Side-chain swaps in a minibinder against General stress protein 26

The target is General stress protein 26 from Bradyrhizobium, with the sequence: MTSTAAMEAGSASVKRLLAAAAATMEKARYCWAMTVAEDGSVNARPMGPQKSLASEDPFGILFLTRRGSRKALEIGRTGRLSVVYQHDADDCYVTLIGRGVIIADRALLRARWQPAWNQFFPAGADDETSIFVQLEADRIELWVRGVTPEPFGTRGAILERGQGQPWRLVQG

The starting design is a minibinder of 63 residues: MSAEEILEELIKYAEEKGDDEAKELLKKYSLYAEQVIEEYKDEGLSLEELVEIVVMYIQSIED

Structure prediction before any mutation:
């Protein structure tokens, strides 16, 4: 593969940081989804990502929600979504930043549909008010004790990627 | 305990605490609540912690 030498030196650090971010996300039982209102302020709410919606990309986060919800409207308008995970007991904090994508394609909703969701959406997967919201993260900022730069608390690590590109270390 | 049995305990807990909103959500969205419970039942959570997680998952769809 191209850039094998660069990947060997930089990718050990990046691999370790990505693993720490993913581990933090698993320790946290919920996350905070942050969206930008029309006046530029940030609205935040807790969200429970579900294992049944996991994707191949551990940083591609998928949520079931309602088309008319404030978060869905704000994501649709801005195309942006940030999600924060924290686990205070271990001093682990991760922010995922990226594109927020509205998924309303009925074929995709049907493919992933679970019967328990009918309690929210009576027409099932064909209920047009049901959608997925997907975060396609292109930036990760993290602070993980024992992993990110010392001293803990003064500087975090920042990873970025272009679309279709591997993660690279920008700070840390 | 099964997710259904755990849900019954969560509802009793919410009733005992006088948390009518949690009780109503757990009953209304019971199948979804069981699904969430199944994801967390083996993590050693207290009833209080589990009620909070399940109710938050329910509310996050509606927000």
């Amino acid at each position: 593969m191209t850039s094998t030498a660069a990947m060997e030196a930089g990718s050990a650090s990046v691999k370790r940081l990505l693993a720490a971010a993913a581990a933090t996300m698993e320790k946290a039982r919920y996350c905070w989804a942050m969206t930008v209102a029309e006046d530029g302020s940030v609205n935040a709410r807790p969200m429970g990502p579900q294992k049944s919606l996991a994707s191949e990309d551990p940083f591609g986060i998928l949520f079931l929600t309602r088309r008319g919800s404030r978060k869905a409207l704000e994501i649709g308008r801005t195309g942006r979504l940030s999600v924060v995970y924290q686990h205070d007991a271990d001093d682990c904090y991760v922010t995922l930043i990226g594109r927020g994508v509205i998924i309303a394609d009925r074929a995709l909703l049907r493919a992933r549909w679970q019967p328990a969701w009918n309690q929210f959406f009576p027409a099932g997967a064909d209920d047009e008010t049901s959608i997925f919201v997907q975060l396609e993260a292109d930036r990760i900022e993290l602070w993980v004790r024992g992993v990110t730069p010392e001293p803990f608390g003064t500087r975090g690590a920042i990873l970025e990627r272009g679309q279709g590109q591997p993660w690279r270390l920008v700070q840390g | 305990m099964s997710a259904e049995e755990i849900l019954e305990e969560l509802i009793k807990y919410a009733e005992e605490k006088g948390d009518d909103e949690a009780k109503e959500l757990l009953k209304k969205y019971s199948l979804y609540a069981e699904q969430v419970i199944e994801e967390y039942k083996d993590e050693g959570l207290s009833l209080e912690e589990l009620v909070e997680i399940v109710v938050m998952y329910i509310q996050s769809i509606e927000d």

All structures and changes in binding described here are computed, not measured, and reflect how a structure prediction rates each variant's interface.

The first candidate makes three swaps in the binder's third helix, Y32M/Q35F/Y57A in full spanning the fourth as well, and its predicted binding is far lower than that of the starting design. Originally, binder Y32 lies against target W117 and F120 and hydrogen-bonds to Q50, while binder Q35 bonds to target Q114. Binder Y57 covers target G48, P49 and Q50 and bonds to the backbone of R29. The variant cannot be placed reliably on the target. Losing two aromatic rings is a plausible cause, but no single swap can be blamed. The starting design remains the current lead.

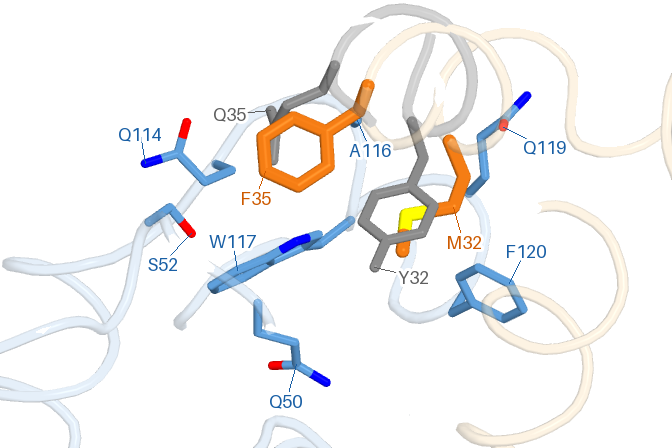
Y32M and Q35F are shown near target Q50, Q114, W117 and F120, with old side chains in gray, new ones in orange and target residues in blue. In every panel, a dashed line is a polar contact in that particular model; the text counts only contacts that most of the models share.

The E4K candidate is predicted to keep the interaction strength of the current lead. Position 4 lies in the binder's first helix, where neither glutamate nor lysine makes lasting contact with the target, which probably explains why reversing the charge matters so little. The swap is not retained.

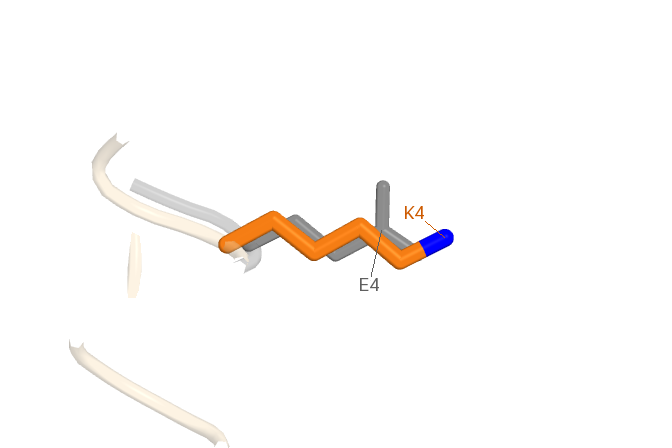
E4K is shown with no target residue near enough to be drawn.

Modelled affinity after I61V stands level with that of the current lead. Binder I61, in the fourth helix, rests against target F120 and F121, and its backbone hydrogen-bonds to T65. Valine preserves these contacts, adding one with target L64 and a bond between its backbone and that of R66. This hydrophobic site seems to accept either branched side chain, and isoleucine stays.

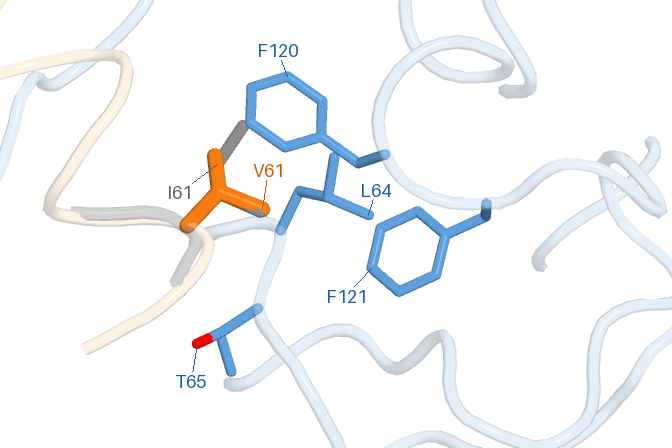
I61V is shown among target L64, T65, F120 and F121.

With Y57F, the binder is expected to bind the target more readily. Removing the hydroxyl ends the hydrogen bond to the backbone of target R29, and the ring shifts from G48, P49 and Q50 to Y30, M47 and G48. Binder D63 gains a salt bridge with target R70 and a backbone bond with K71, while binder M56 and S60 lose touch with target M47, and binder E62 with target F120. A ring with no polar group to satisfy may be freer to settle on this surface. This candidate becomes the current lead.

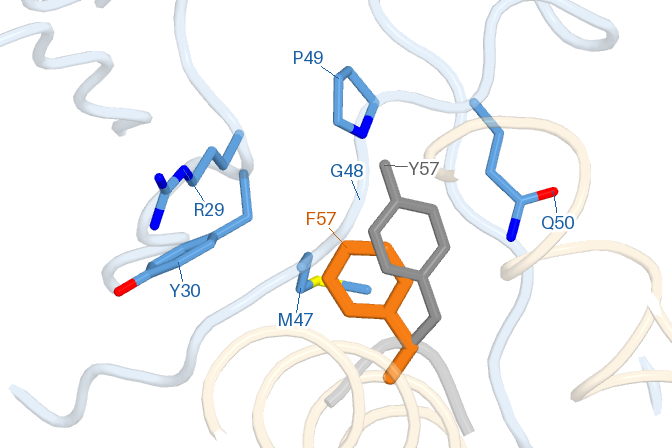
Y57F is shown beside target R29, Y30 and the stretch from M47 to Q50.

The computed effect of Y32E on binding is strongly unfavorable. In the current lead, binder Y32 sits against target W117 and F120, whereas the glutamate variant has no dependable bound arrangement. The likely reason is that a carboxylate offers little surface to these aromatic rings and is costly to withdraw from water. Tyrosine is kept.

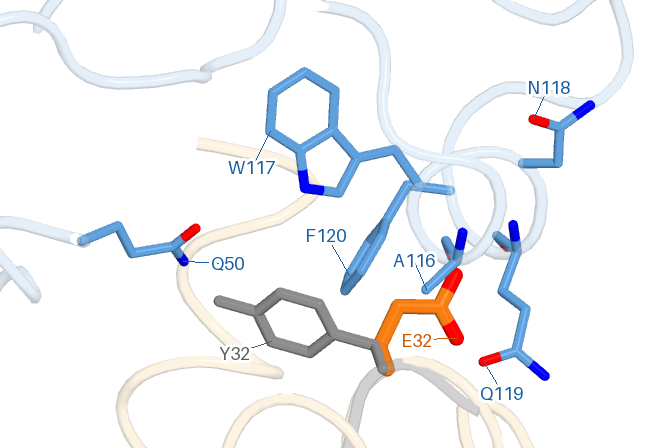
Y32E is laid onto the earlier design's pose, near target Q50, W117, Q119 and F120.

For Y29Q/Y32S/E49Y, predicted binding is far lower than that of the current lead. Beforehand, binder Y29 reaches from a loop to target Q119 and F120, binder Y32 meets target W117 and F120, and binder E49, in the fourth helix, forms a salt bridge with target R29. Afterwards the position of the binder is uncertain. The result fits a need for a ring at position 32, although the other swaps may contribute. None is carried forward.

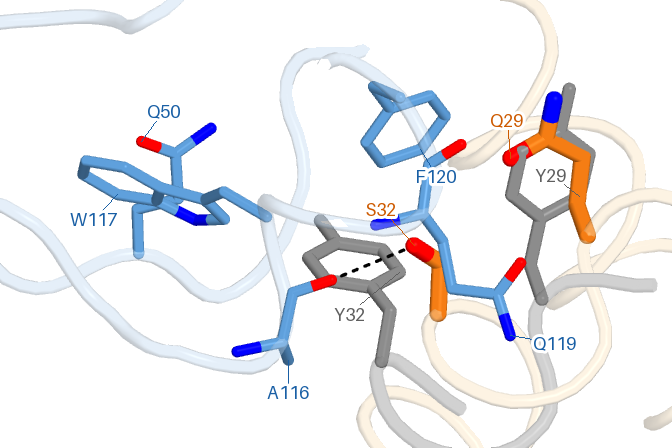
Y32S and Y29Q are shown with target Q50, A116, W117, Q119 and F120.

The modelled interaction of the E39I candidate is about as strong as that of the current lead. Binder E39, in the third helix, only grazes target K51, and isoleucine only grazes target P49. Binder Q35 gains contact with target A116 as binder I53 loses it with target R29. One marginal contact appears to replace another, and the swap is set aside.

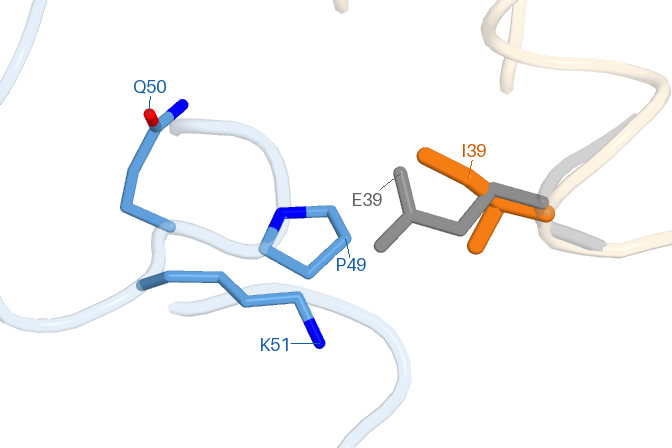
E39I is shown next to target P49, Q50 and K51.

Predicted affinity after M56I stands above that of the current lead. From the binder's fourth helix, methionine touches target Y30 and P46, and isoleucine reaches M47 as well. Binder Y32 gains contact with target Q50 and A116, and the backbone of binder E39 bonds to target K51. In exchange, binder E49 loses its salt bridge with target R29, and binder F57 leaves target Y30 and M47. A compact, less flexible side chain may fit this nonpolar patch better. M56I joins Y57F in the current lead.

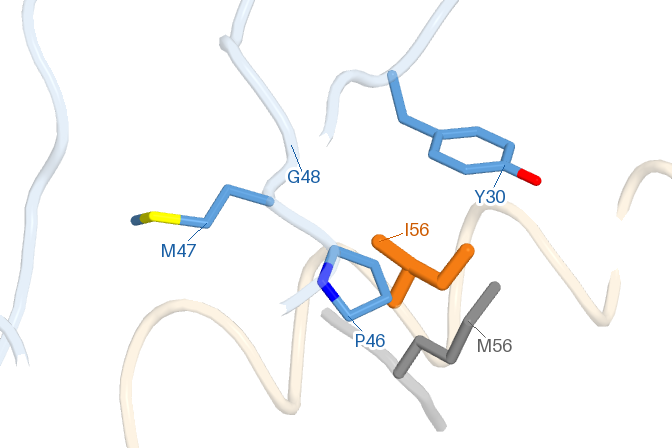
M56I is shown against target Y30, P46, M47 and G48.

With L45V, the binder is expected to bind much as before. Binder L45, in the loop preceding the fourth helix, leans on target R29, which the shorter valine scarcely reaches. That contact seems to contribute little, and the current lead is unchanged.

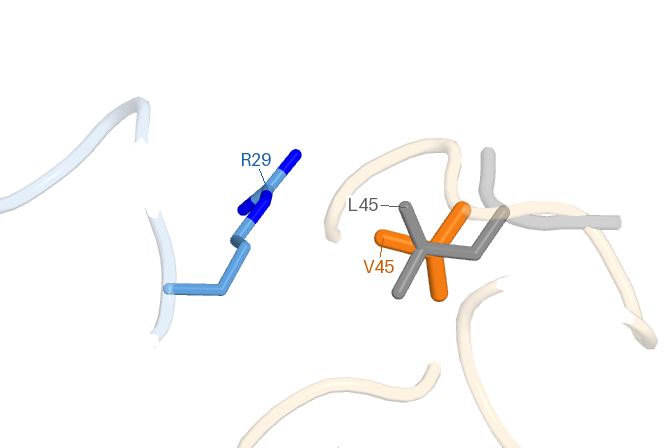
L45V is shown beside target R29.

The computed effect of Q35R on binding is essentially neutral. Binder Q35 hydrogen-bonds to target Q114, while arginine merely brushes Q114 and A116. Binder Y32 also loses its bond to target Q50 and its contact with A116. These interactions therefore look dispensable, but arginine brings no advantage and is not adopted.

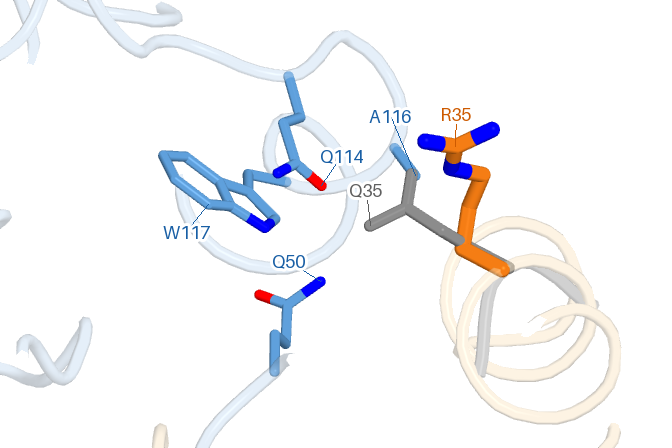
Q35R is shown near target Q50, Q114, A116 and W117.

For Y29F/V36I/I53T, predicted binding is higher than that of the current lead. Binder F29 lies against target Q119 and F120 just as tyrosine does. In the third helix, binder I36 reaches target Q50, whereas valine has no stable partner. In the fourth, binder T53 replaces the nonpolar contact of isoleucine with a hydrogen bond to target R29, which also gains a salt bridge with binder E52 and a bond to the backbone of binder E49. Binder L31 loses contact with target A116, and binder E39 gives up backbone-mediated bonds with target K51 and S52. More polar surroundings plausibly suit the arginine, though the gain cannot be assigned to any one swap. All three enter the current lead.

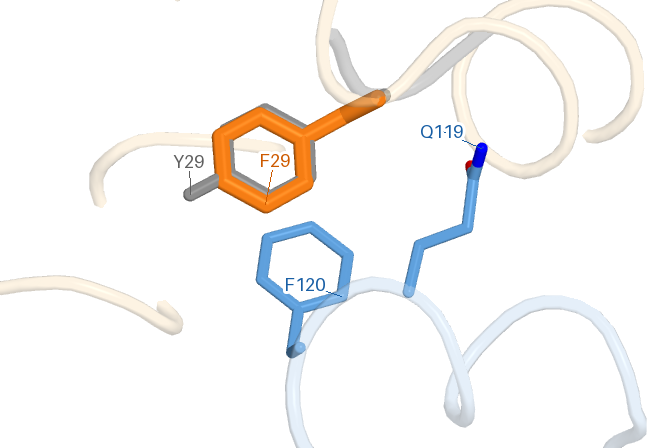
Y29F is shown with target Q119 and F120.

The Y32F candidate is predicted to match the current lead in interaction strength. Phenylalanine gives up the hydrogen bond to target Q50 and the contact with A116, but still lies against Q50, W117 and F120 and keeps the backbone bond to Q119. Set beside Y32E, this suggests that the ring matters much more than its hydroxyl. The current lead retains tyrosine.

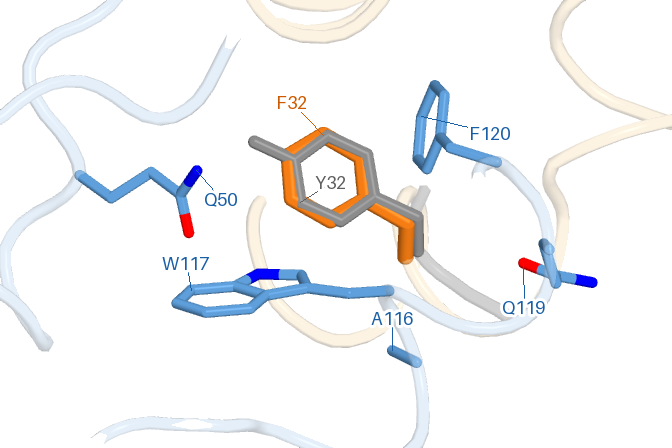
Y32F is shown among target Q50, A116, W117, Q119 and F120.

Modelled affinity after L31I/E43D/I58L stands below that of the current lead. Binder I31, in the third helix, keeps leucine's contacts with target Q119 and adds A116, and binder D43, in a loop, preserves the salt bridge with target K51. In the fourth helix, however, binder I58 presses on target F120, which leucine hardly meets. Looser packing there is a reasonable explanation, although the swaps are not tested separately. All three are dropped.

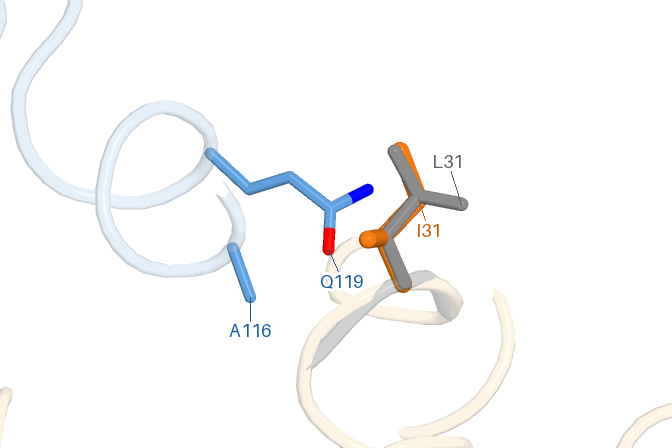
L31I is shown beside target A116 and Q119.

With Y40R, the binder is expected to bind far less readily. Binder Y40, in the third helix, rests against target R29 and K51 and hydrogen-bonds to the R29 backbone. Arginine loses these contacts and brings a positive charge close to K51, while binder I36, E39 and F57 each lose an interaction along target P49 to K51. Charge repulsion and the missing ring probably both contribute, and tyrosine stays.

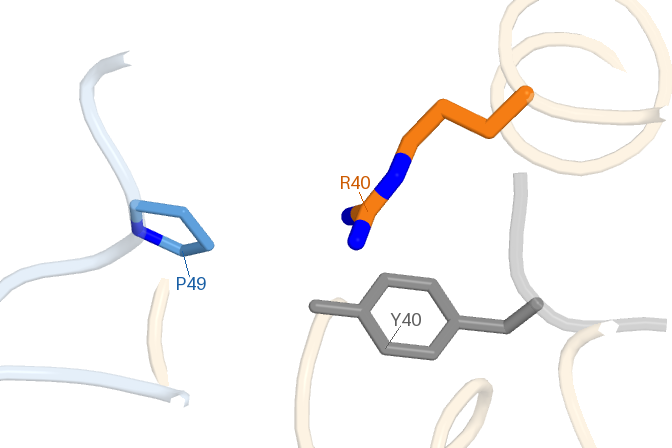
Y40R is shown near target P49, with the old binder laid onto the new pose.

The computed effect of I61W on binding is strongly unfavorable. Like isoleucine, tryptophan touches target L64, F120 and F121, but its backbone no longer bonds to T65. Binder Y32 also parts from target Q50 and A116, and new contacts made by binder K28, L31 and F57 do not compensate. Since valine is tolerated here, the bulky indole probably keeps the helix from seating well. The swap is discarded.

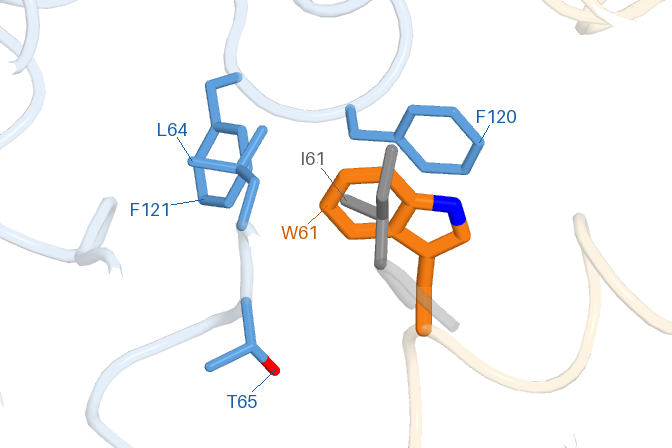
I61W is shown among target L64, T65, F120 and F121.

For D63Q, predicted binding holds steady. The binder's terminal residue hydrogen-bonds to target K71 through its backbone, which either amino acid can supply, so the side chain seems to matter little. Binder E39 gains a bond to the backbone of target S52 without evident benefit, and the swap is not retained.

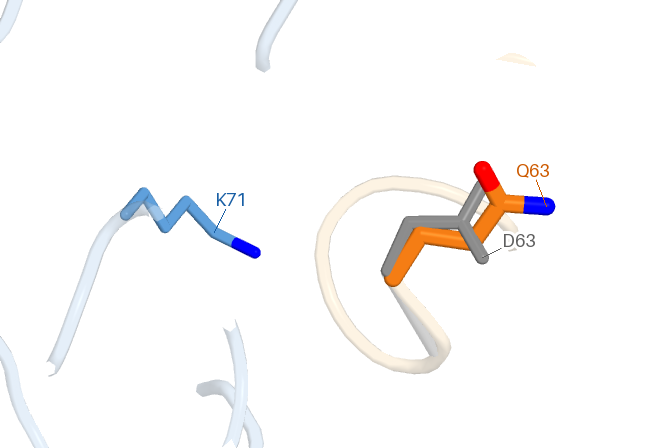
D63Q is shown next to target K71.

The best design overall carries Y29F/V36I/I53T/M56I/Y57F. It is predicted to bind far better than the starting design, and its interface is modelled with confidence.

Its sequence is: MSAEEILEELIKYAEEKGDDEAKELLKKFSLYAEQIIEEYKDEGLSLEELVETVVIFIQSIED

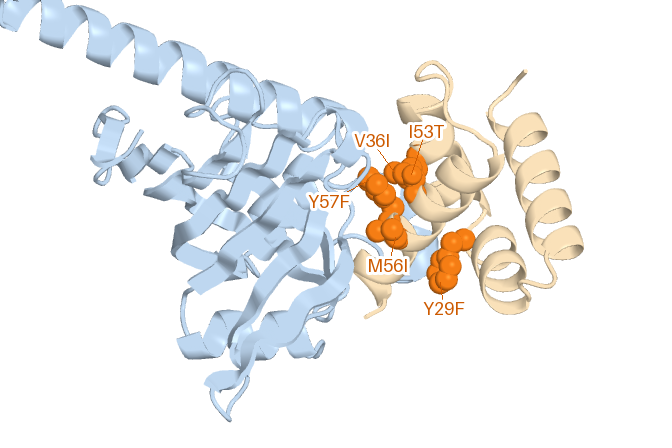
The final complex is shown with the target in pale blue, the binder in pale orange and the side chains that differ from the start as orange spheres.

The predictions favor a binder that covers target W117, F120 and F121 with well-fitted hydrophobic side chains. This means tyrosine or phenylalanine at binder position 32 and isoleucine or valine at 61, supported in the best design by F29 and I58 and by backbone bonds to target Q119 and T65. Along target Y30 and P46 to Q50, they favor isoleucine at binder position 56 and phenylalanine at 57, each an improvement by itself. Near target R29 and K51 they favor binder Y40, with polar and acidic neighbors, while F29, I36 and T53 are supported only as a set. Binder positions 4, 35, 39, 45 and 63 tolerate the single swaps tried without gain. The predictions argue against trading the ring at 32 for an acidic side chain, placing a positive charge at 40, or crowding position 61 with a residue as large as tryptophan.